# Editing a nanobody against a Roizmanbacteria acylphosphatase

The target was acylphosphatase from Candidatus Roizmanbacteria.

Target sequence: MLTRAHLYVIGDVIKVGFRAWARIQIHAYNLTGWIRNVYHKPEIFGPHGGVEMVLQGKEQDIQGAIEAIRQGSPFSRIDDIEIKHEDPTETFQEFTVLKSESFNHRG

Starting nanobody, numbered sequentially along the chain: EVQLVESGGGLVQAGGSLRLSCAASGSSVSINMVGWYRQAPGKQRVVVASIDSGGITAYSNSVKGRFTISRDNAKNTVYLQMNSLKPEDTAVYYCWLLDTGMNLYWGQGTQVTVSS

A model of the two together, with the target as the first chain:
């Protein structure tokens, strides 16, 4: 059964190493969705931003990926992961990196 | 397109050593980061080591002090030196490469089996 989780990852996670590491975890669990940095939502992430992710796939694979993200993060400090379970209203072909939320184009 | 081929796996007794190699071929890309992950049957995949373009390495706690990642930019090859191997290191080891465009590549893996 296809399920969907929306993750808000809070901490020192605005790094290429974190997103690369997360993508390896997601690939290992055959999940689709996306990941992006979010810089300008301090009410969610605090003053330094955080990472937003959507994962779609089997519920067990999503749970495994979340646990791997929480435990096996040598590139970053994770303070919290907020998880919202949603109905899957779309499908994804792969797991992609989206443009950062509120990112200014080339300065 | 970049293709990654792992080699150097095999059977080794506990306490022994192996050196894995990962050769990159195909299109030239600007490398951001390369590394290794492993997966044993019935277990979570673990990112075991990485090295970035500036030479900064990172290791999972389960392998720190025993494994060393390195690369030879002239040969487009990354290595994982695995010392003091334990049965729990038994897994398929995959190398991975992240380019500066955030494209992620990985190979088909090489089996490492550590017997007691």
């Amino acid at each position: 059964m296809l399920t969907r989780a929306h993750l808000y990852v809070i901490g020192d996670v605005i790094k290429v190493g974190f997103r690369a590491w997360a993508r390896i975890q997601i690939h290992a669990y055959n999940l689709t969705g996306w990941i992006r940095n979010v810089y300008h939502k301090p009410e969610i992430f605090g003053p330094h931003g955080g990472v937003e992710m959507v994962l779609q796939g089997k519920e067990q694979d999503i749970q495994g990926a979340i646990e791997a993200i929480r435990q096996g993060s040598p590139f970053s400090r994770i303070d919290d992961i907020e998880i919202k379970h949603e109905d899957p209203t779309e499908t994804f072909q792969e797991f992609t990196v989206l443009k950062s939320e509120s990112f200014n184009h080339r300065g | 397109e970049v293709q990654l081929v792992e080699s150097g796996g095999g059977l080794v007794q506990a306490g022994g050593s192996l050196r894995l190699s990962c050769a990159a071929s195909g299109s030239s890309v600007s490398i951001n980061m390369v590394g290794w992950y492993r997966q044993a049957p019935g277990k979570q995949r673990v990112v075991v080591a990485s090295i970035d373009s500036g030479g900064i390495t990172a290791y999972s706690n389960s392998v720190k002090g025993r494994f060393t990642i390195s690369r030879d930019n002239a040969k487009n090859t990354v290595y994982l030196q695995m010392n003091s191997l334990k049965p729990e290191d038994t897994a398929v080891y995959y190398c991975w490469l992240l380019d500066t465009g955030m494209n992620l590549y990985w190979g088909q893996g090489t089996q490492v089996t550590v017997s007691s």

All structures and binding outcomes here came from computer prediction, not from experiment.

## 1. Design D52T

D52T, in the nanobody's CDR2, was predicted to diminish binding sharply relative to the starting sequence, which remained the baseline. D52 had made no stable contact with the target, yet with threonine the nanobody could not be placed reliably. The contacts did not explain this loss.

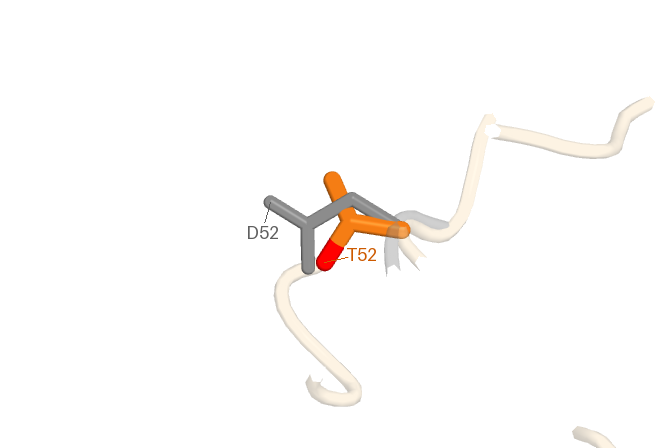
D52T overlaid on the earlier pose, with the old side chain gray and the new one orange; target residues, blue in the close-ups, are too distant to appear here. These views use one predicted model apiece and draw its polar contacts as dashes; a bond that most other predictions lack is treated as absent in the text.

## 2. Design N32K

The CDR1 edit N32K was predicted to diminish binding and was dropped. N32 had only grazed target V16, whereas lysine packed against target A20, and the nanobody shifted. Its framework residues Q44 and R45 gained hydrogen bonds to target D61 and N30, but M33, V47 and S50 lost their packing on target G17, W21 and F75, respectively. The new polar contacts apparently did not repay the lost packing.

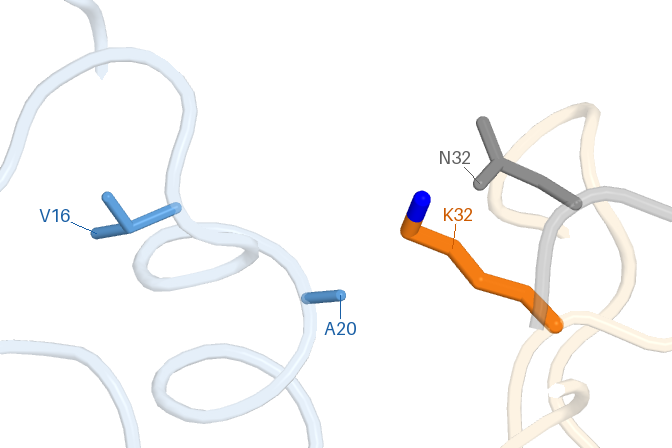
N32K with target V16 and A20.

## 3. Design W96F and L104I

Together, W96F and L104I in CDR3 were predicted to diminish binding greatly, and neither was kept. Both original side chains had rested on target I24, with L104 also reaching target R23. The variant had no reliable pose. Both edits preserved hydrophobicity, so shape may have mattered against this helix, though their effects could not be separated.

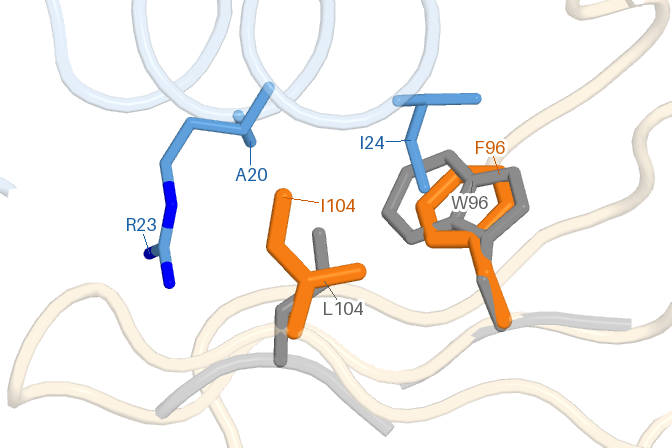
W96F and L104I overlaid on the earlier pose, with target A20, R23 and I24.

## 4. Design I56K

I56K in CDR2 was predicted to boost binding and became the baseline. Neither isoleucine nor lysine held a steady contact with the target. Elsewhere, the nanobody's R45 gained a hydrogen bond to target H27, while its M102 lost contact with target R19. Lysine generally suits an exposed position better than isoleucine, but the contacts offered no direct explanation.

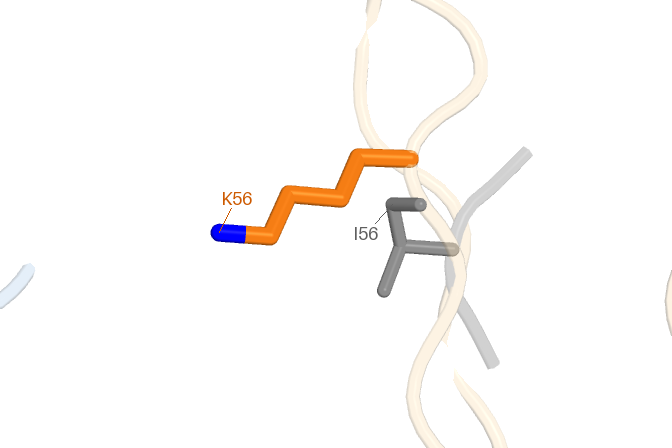
I56K, with no target residue near enough to be drawn.

## 5. Design L104Y

On its own, L104Y was predicted to diminish binding severely, so leucine stayed. It had packed against target R23, whereas tyrosine left the complex without a dependable arrangement. The larger, rigid ring may have fitted poorly beside the target helix.

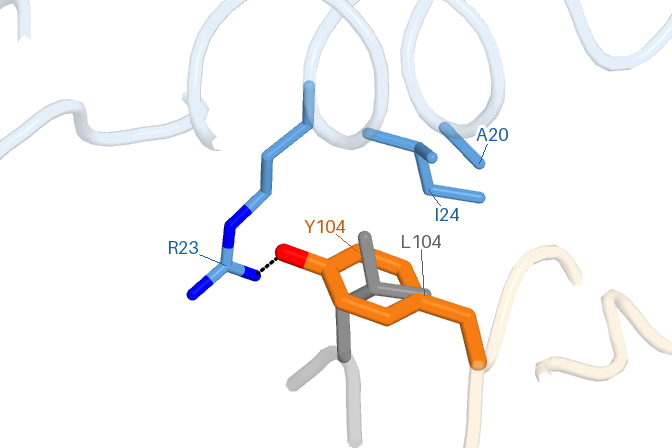
L104Y with target A20, R23 and I24.

## 6. Design A58K

The CDR2 edit A58K was predicted to diminish binding steeply and was discarded. Alanine had lain against target F75, and with lysine no convincing pose emerged. A charged side chain was probably a poor partner for this aromatic surface.

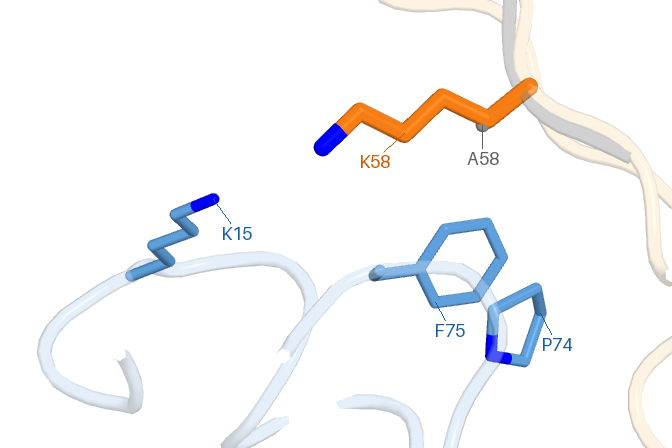
A58K overlaid on the earlier pose, with target K15, P74 and F75.

## 7. Design M102Y

With M102Y in CDR3, binding was predicted to diminish markedly, and the baseline stood. M102 had packed on target V97 and hydrogen-bonded through its backbone to target R23. The variant's placement was uncertain. Tyrosine retains the same backbone atoms, so its bulkier, less flexible side chain may have kept the loop from settling.

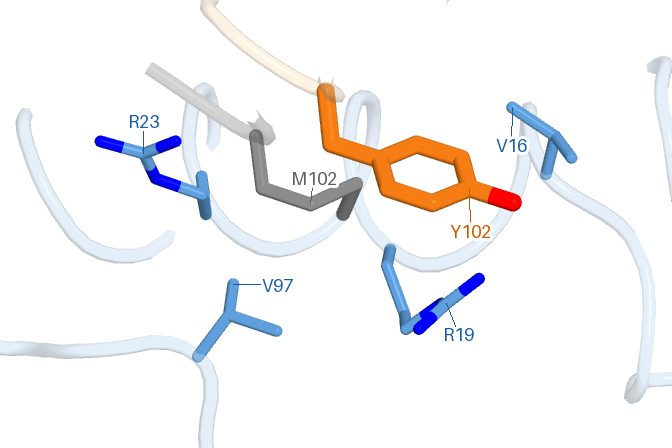
M102Y with target V16, R19, R23 and V97.

## 8. Design S50N and W96F

Pairing S50N in CDR2 with W96F was predicted to diminish binding greatly, and both were rejected. S50 had contacted target F75 and W96 target I24, but the variant had no trustworthy pose. W96F had now appeared in two unfavorable pairs, which cast suspicion on the smaller ring without isolating its effect.

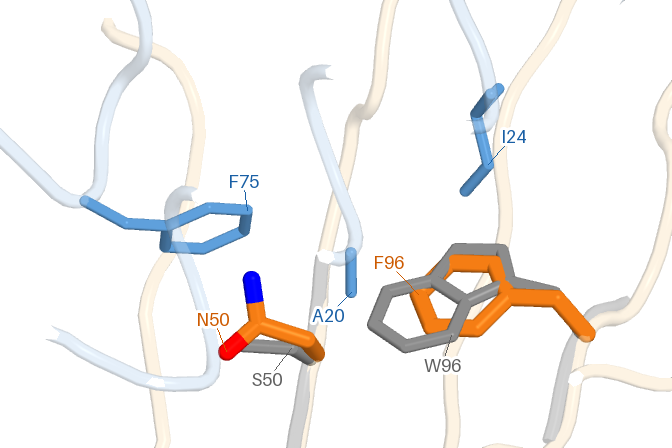
S50N and W96F overlaid on the earlier pose, with target A20, I24 and F75.

## 9. Design A58Y and L98I

A58Y and the CDR3 edit L98I were together predicted to boost binding, and both entered the baseline. Where alanine had touched target F75, tyrosine packed against target W21, G72 and P74. Isoleucine settled on target A20 and R23, which leucine had only brushed.

The pose shifted as well. The nanobody's M33 exchanged target G17 for A20 and F75, and its Y37 gained a hydrogen bond to target H27, although its R45 lost one to the backbone of target I24. Fuller nonpolar packing plausibly explained the gain, but neither edit could be credited alone.

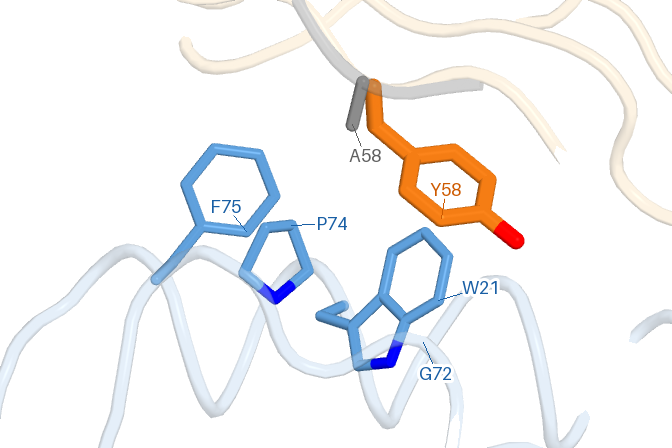
A58Y with target W21, G72, P74 and F75, the old binder overlaid on the new pose.

## 10. Design Y58G and L104E

Combining Y58G with L104E was predicted to diminish binding drastically, so the baseline was unchanged. Glycine removed the ring that had covered target W21, G72 and P74, while glutamate put a charge where leucine had met target I24 and H27. Either change could have accounted for the absence of a reliable pose.

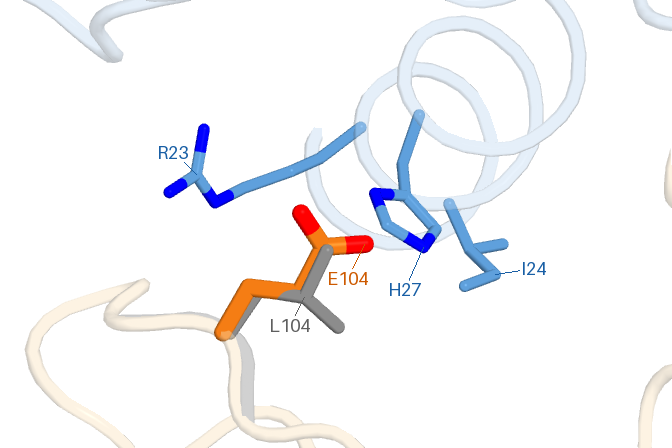
L104E overlaid on the earlier pose, with target R23, I24 and H27.

## 11. Design S50T and Y58F

S50T with Y58F was predicted to boost binding, making this design the baseline. Serine had only skimmed target W21 and F75, whereas threonine, with its extra methyl group, packed on both. Phenylalanine kept target W21 and traded G72 and P74 for Q71 and F75. The nanobody's M33 also gained target G17 and W21, and its V47 reached target Q25. Both edits made the surface facing the target's aromatic rings less polar, which may have allowed a closer fit.

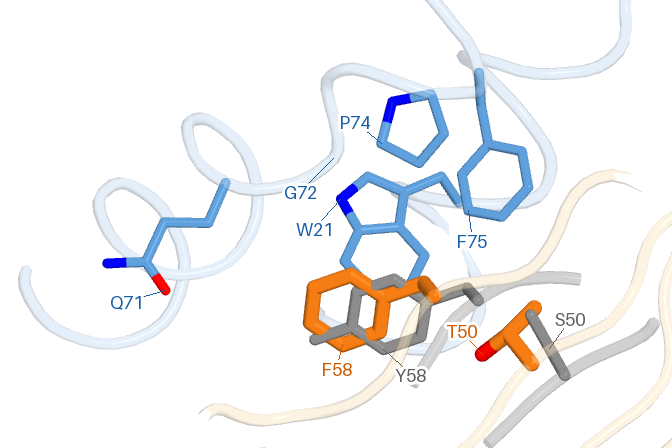
S50T and Y58F with target W21, Q71, G72, P74 and F75.

## 12. Design I98V

I98V was predicted to leave binding about the same, and isoleucine was retained. The shorter valine kept target A20 but gave up R23 and I24, while the nanobody's N32 gained packing on target A20. This position therefore seemed to tolerate a smaller branched side chain.

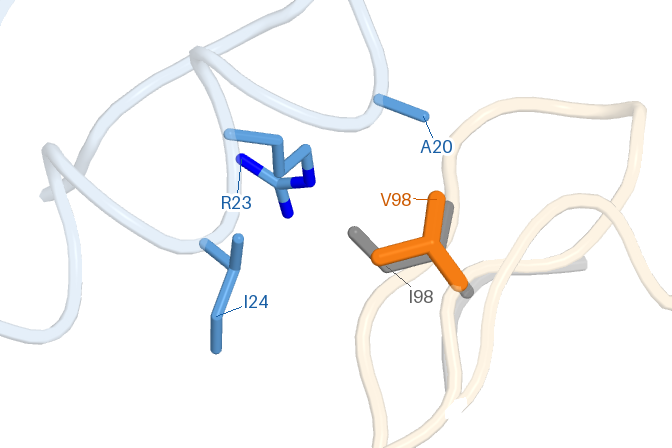
I98V with target A20, R23 and I24.

## 13. Design D52E and I98P

Binding was predicted to diminish sharply under D52E and I98P, and neither was carried forward. In the baseline, D52 now lay against target F75, and I98 against target A20, R23 and I24. The variant could not be positioned with confidence. Proline may have distorted CDR3, although the longer glutamate could also have contributed.

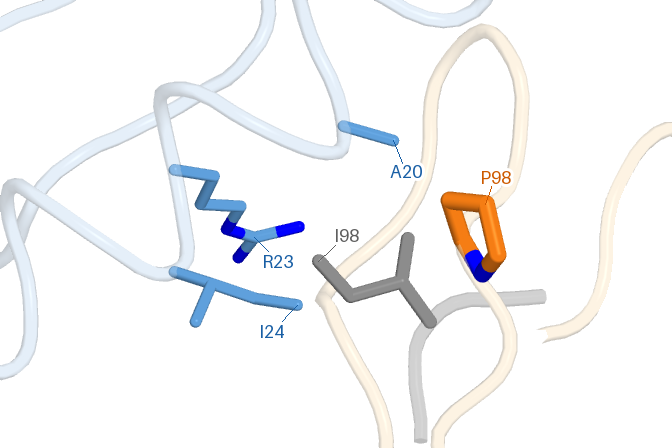
I98P with target A20, R23 and I24.

## 14. Design M33T and F58Y

M33T together with F58Y was predicted to diminish binding greatly and was set aside. Methionine had spanned target G17, A20, W21 and F75, but threonine scarcely reached A20. Tyrosine kept target W21 and touched P74 in place of Q71 and F75, and the nanobody's V47 lost target W21 and Q25. Because Y58 had served in an earlier baseline, shortening M33 seemed the likelier cause, though it was not tested alone.

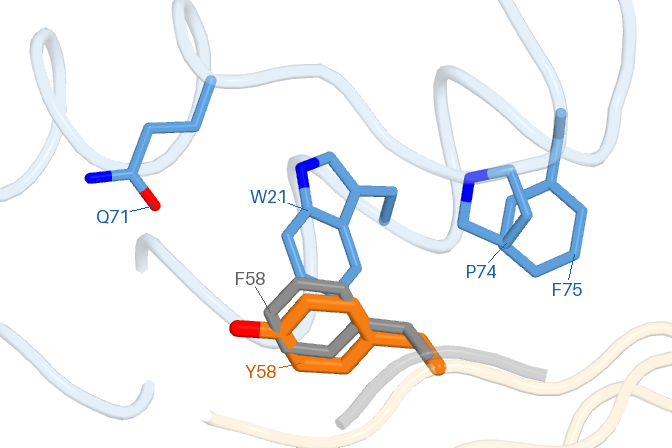
F58Y with target W21, Q71, P74 and F75.

## 15. Design N32F and T50P

The edits N32F and T50P were predicted to diminish binding substantially, and the baseline held. Phenylalanine packed on target V16, G17 and A20, where asparagine had made only glancing contact. Proline, however, lost target W21 and barely reached F75. The nanobody's M33 also lost target W21, and its Y37 and Q44 lost hydrogen bonds to target H27 and the A28 backbone. Added contact at the edge apparently could not offset a loosened center.

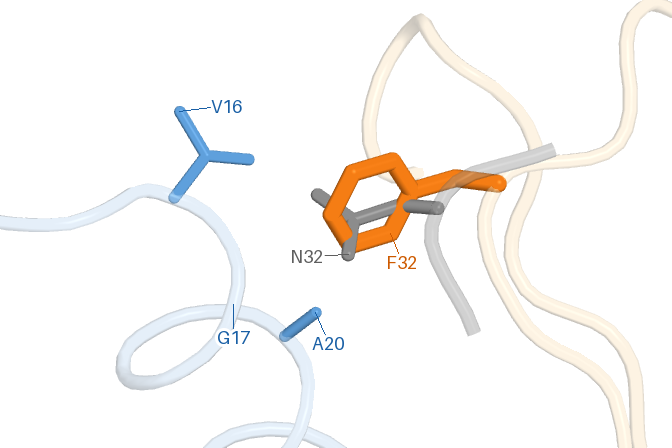
N32F with target V16, G17 and A20.

## 16. Design M33Q and D52Y

M33Q and D52Y were jointly predicted to diminish binding severely, so both were dropped, and no credible pose was found. Glutamine put a polar amide where methionine had packed on target G17, A20, W21 and F75. Tyrosine added bulk where aspartate had touched target F75. Either could have disturbed this patch.

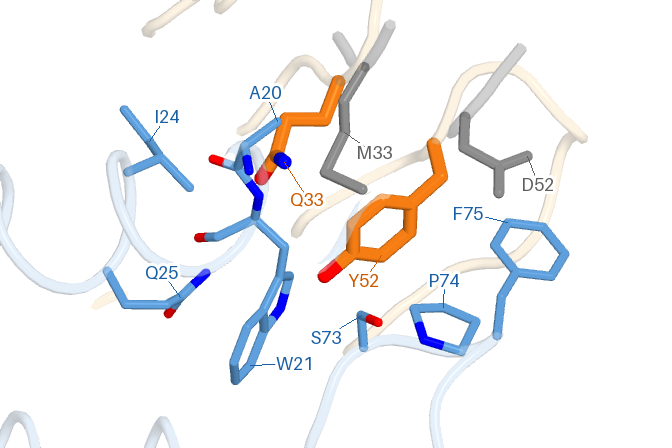
M33Q and D52Y with nearby target residues, including A20, W21, P74 and F75.

## 17. Design N32S and L104E

For N32S with L104E, binding was predicted to diminish steeply, and the pair was not adopted. N32 had barely met target G17 and A20, whereas L104 had packed on target I24 and H27. As in the earlier design containing L104E, the pose was unreliable. A charge beside target I24 was a plausible cause, although N32S could not be excluded.

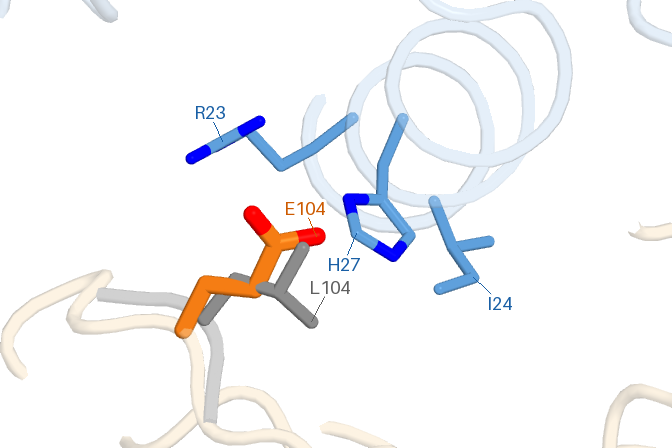
L104E overlaid on the earlier pose, with target R23, I24 and H27.

## 18. Design T50E and F58L

T50E plus F58L was predicted to diminish binding greatly, leaving the baseline in place. Both original residues had packed against target W21 and F75, and the variant lacked a well-defined pose. Burying a carboxylate there would probably be costly, and leucine offered no flat ring in return.

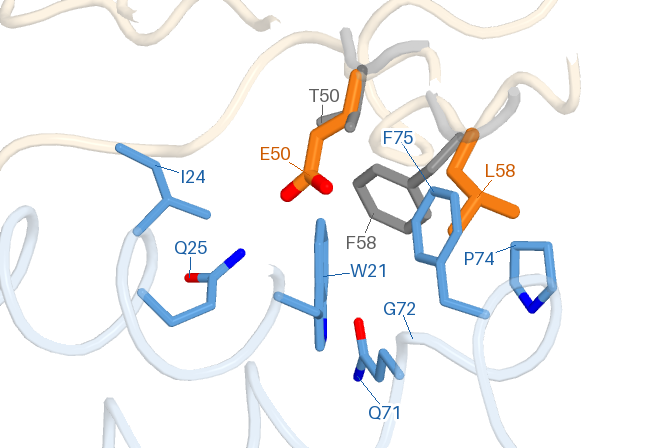
T50E and F58L overlaid on the earlier pose, with nearby target residues, including W21, Q71 and F75.

## 19. Design F58N

F58N alone was predicted to diminish binding markedly, so phenylalanine stayed. Asparagine touched target P74 and F75 but lost W21 and Q71. The nanobody's V47 and I98 also lost target Q25 and I24, respectively. This single edit suggested that the ring both covered target W21 and steadied the neighboring contacts.

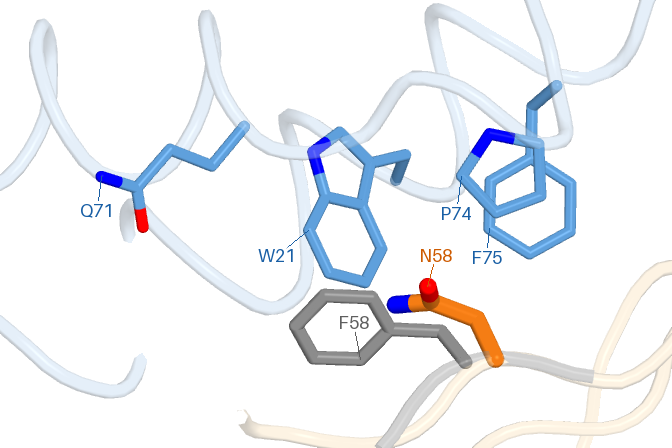
F58N with target W21, Q71, P74 and F75.

## What the predictions favored

The best design was design 11, which carried S50T, I56K, A58F and L98I relative to the start. Together these edits were predicted to boost binding greatly, and the interface was modelled with confidence.

Final nanobody: EVQLVESGGGLVQAGGSLRLSCAASGSSVSINMVGWYRQAPGKQRVVVATIDSGGKTFYSNSVKGRFTISRDNAKNTVYLQMNSLKPEDTAVYYCWLIDTGMNLYWGQGTQVTVSS

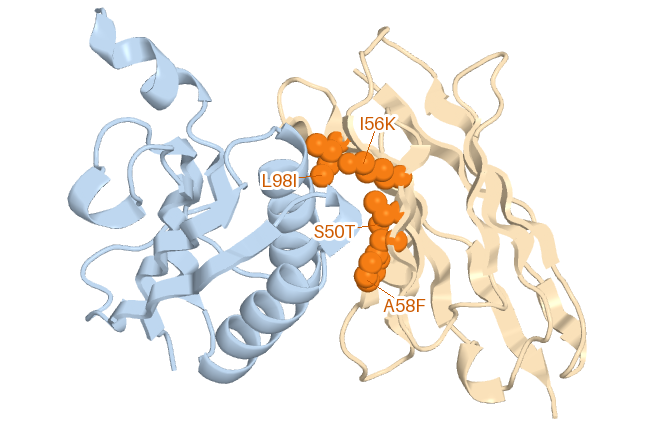
The final complex, with the target pale blue, the nanobody pale orange and the side chains that differ from the start as orange spheres.

The predictions favored close, largely nonpolar packing around target W21 and F75, supplied by the nanobody's long M33, small T50 and aromatic F58. Along the target helix bearing A20, R23 and I24, they favored a branched isoleucine or valine at nanobody position 98, with W96, M102 and L104 retained. Framework residues completed the site: V47 packed on target W21, I24 and Q25, while Y37, Q44 and R45 hydrogen-bonded around target H27, A28 and N30. Lysine was preferred to isoleucine at nanobody position 56, for unclear reasons.

Among single nanobody edits, the predictions disfavored lysine or asparagine at 58, tyrosine at 102 or 104, lysine at 32 and threonine at 52. Paired edits also argued, less conclusively, against shorter or polar residues at 33, a smaller ring at 96, proline at 50 or 98, and glutamate at 50 or 104.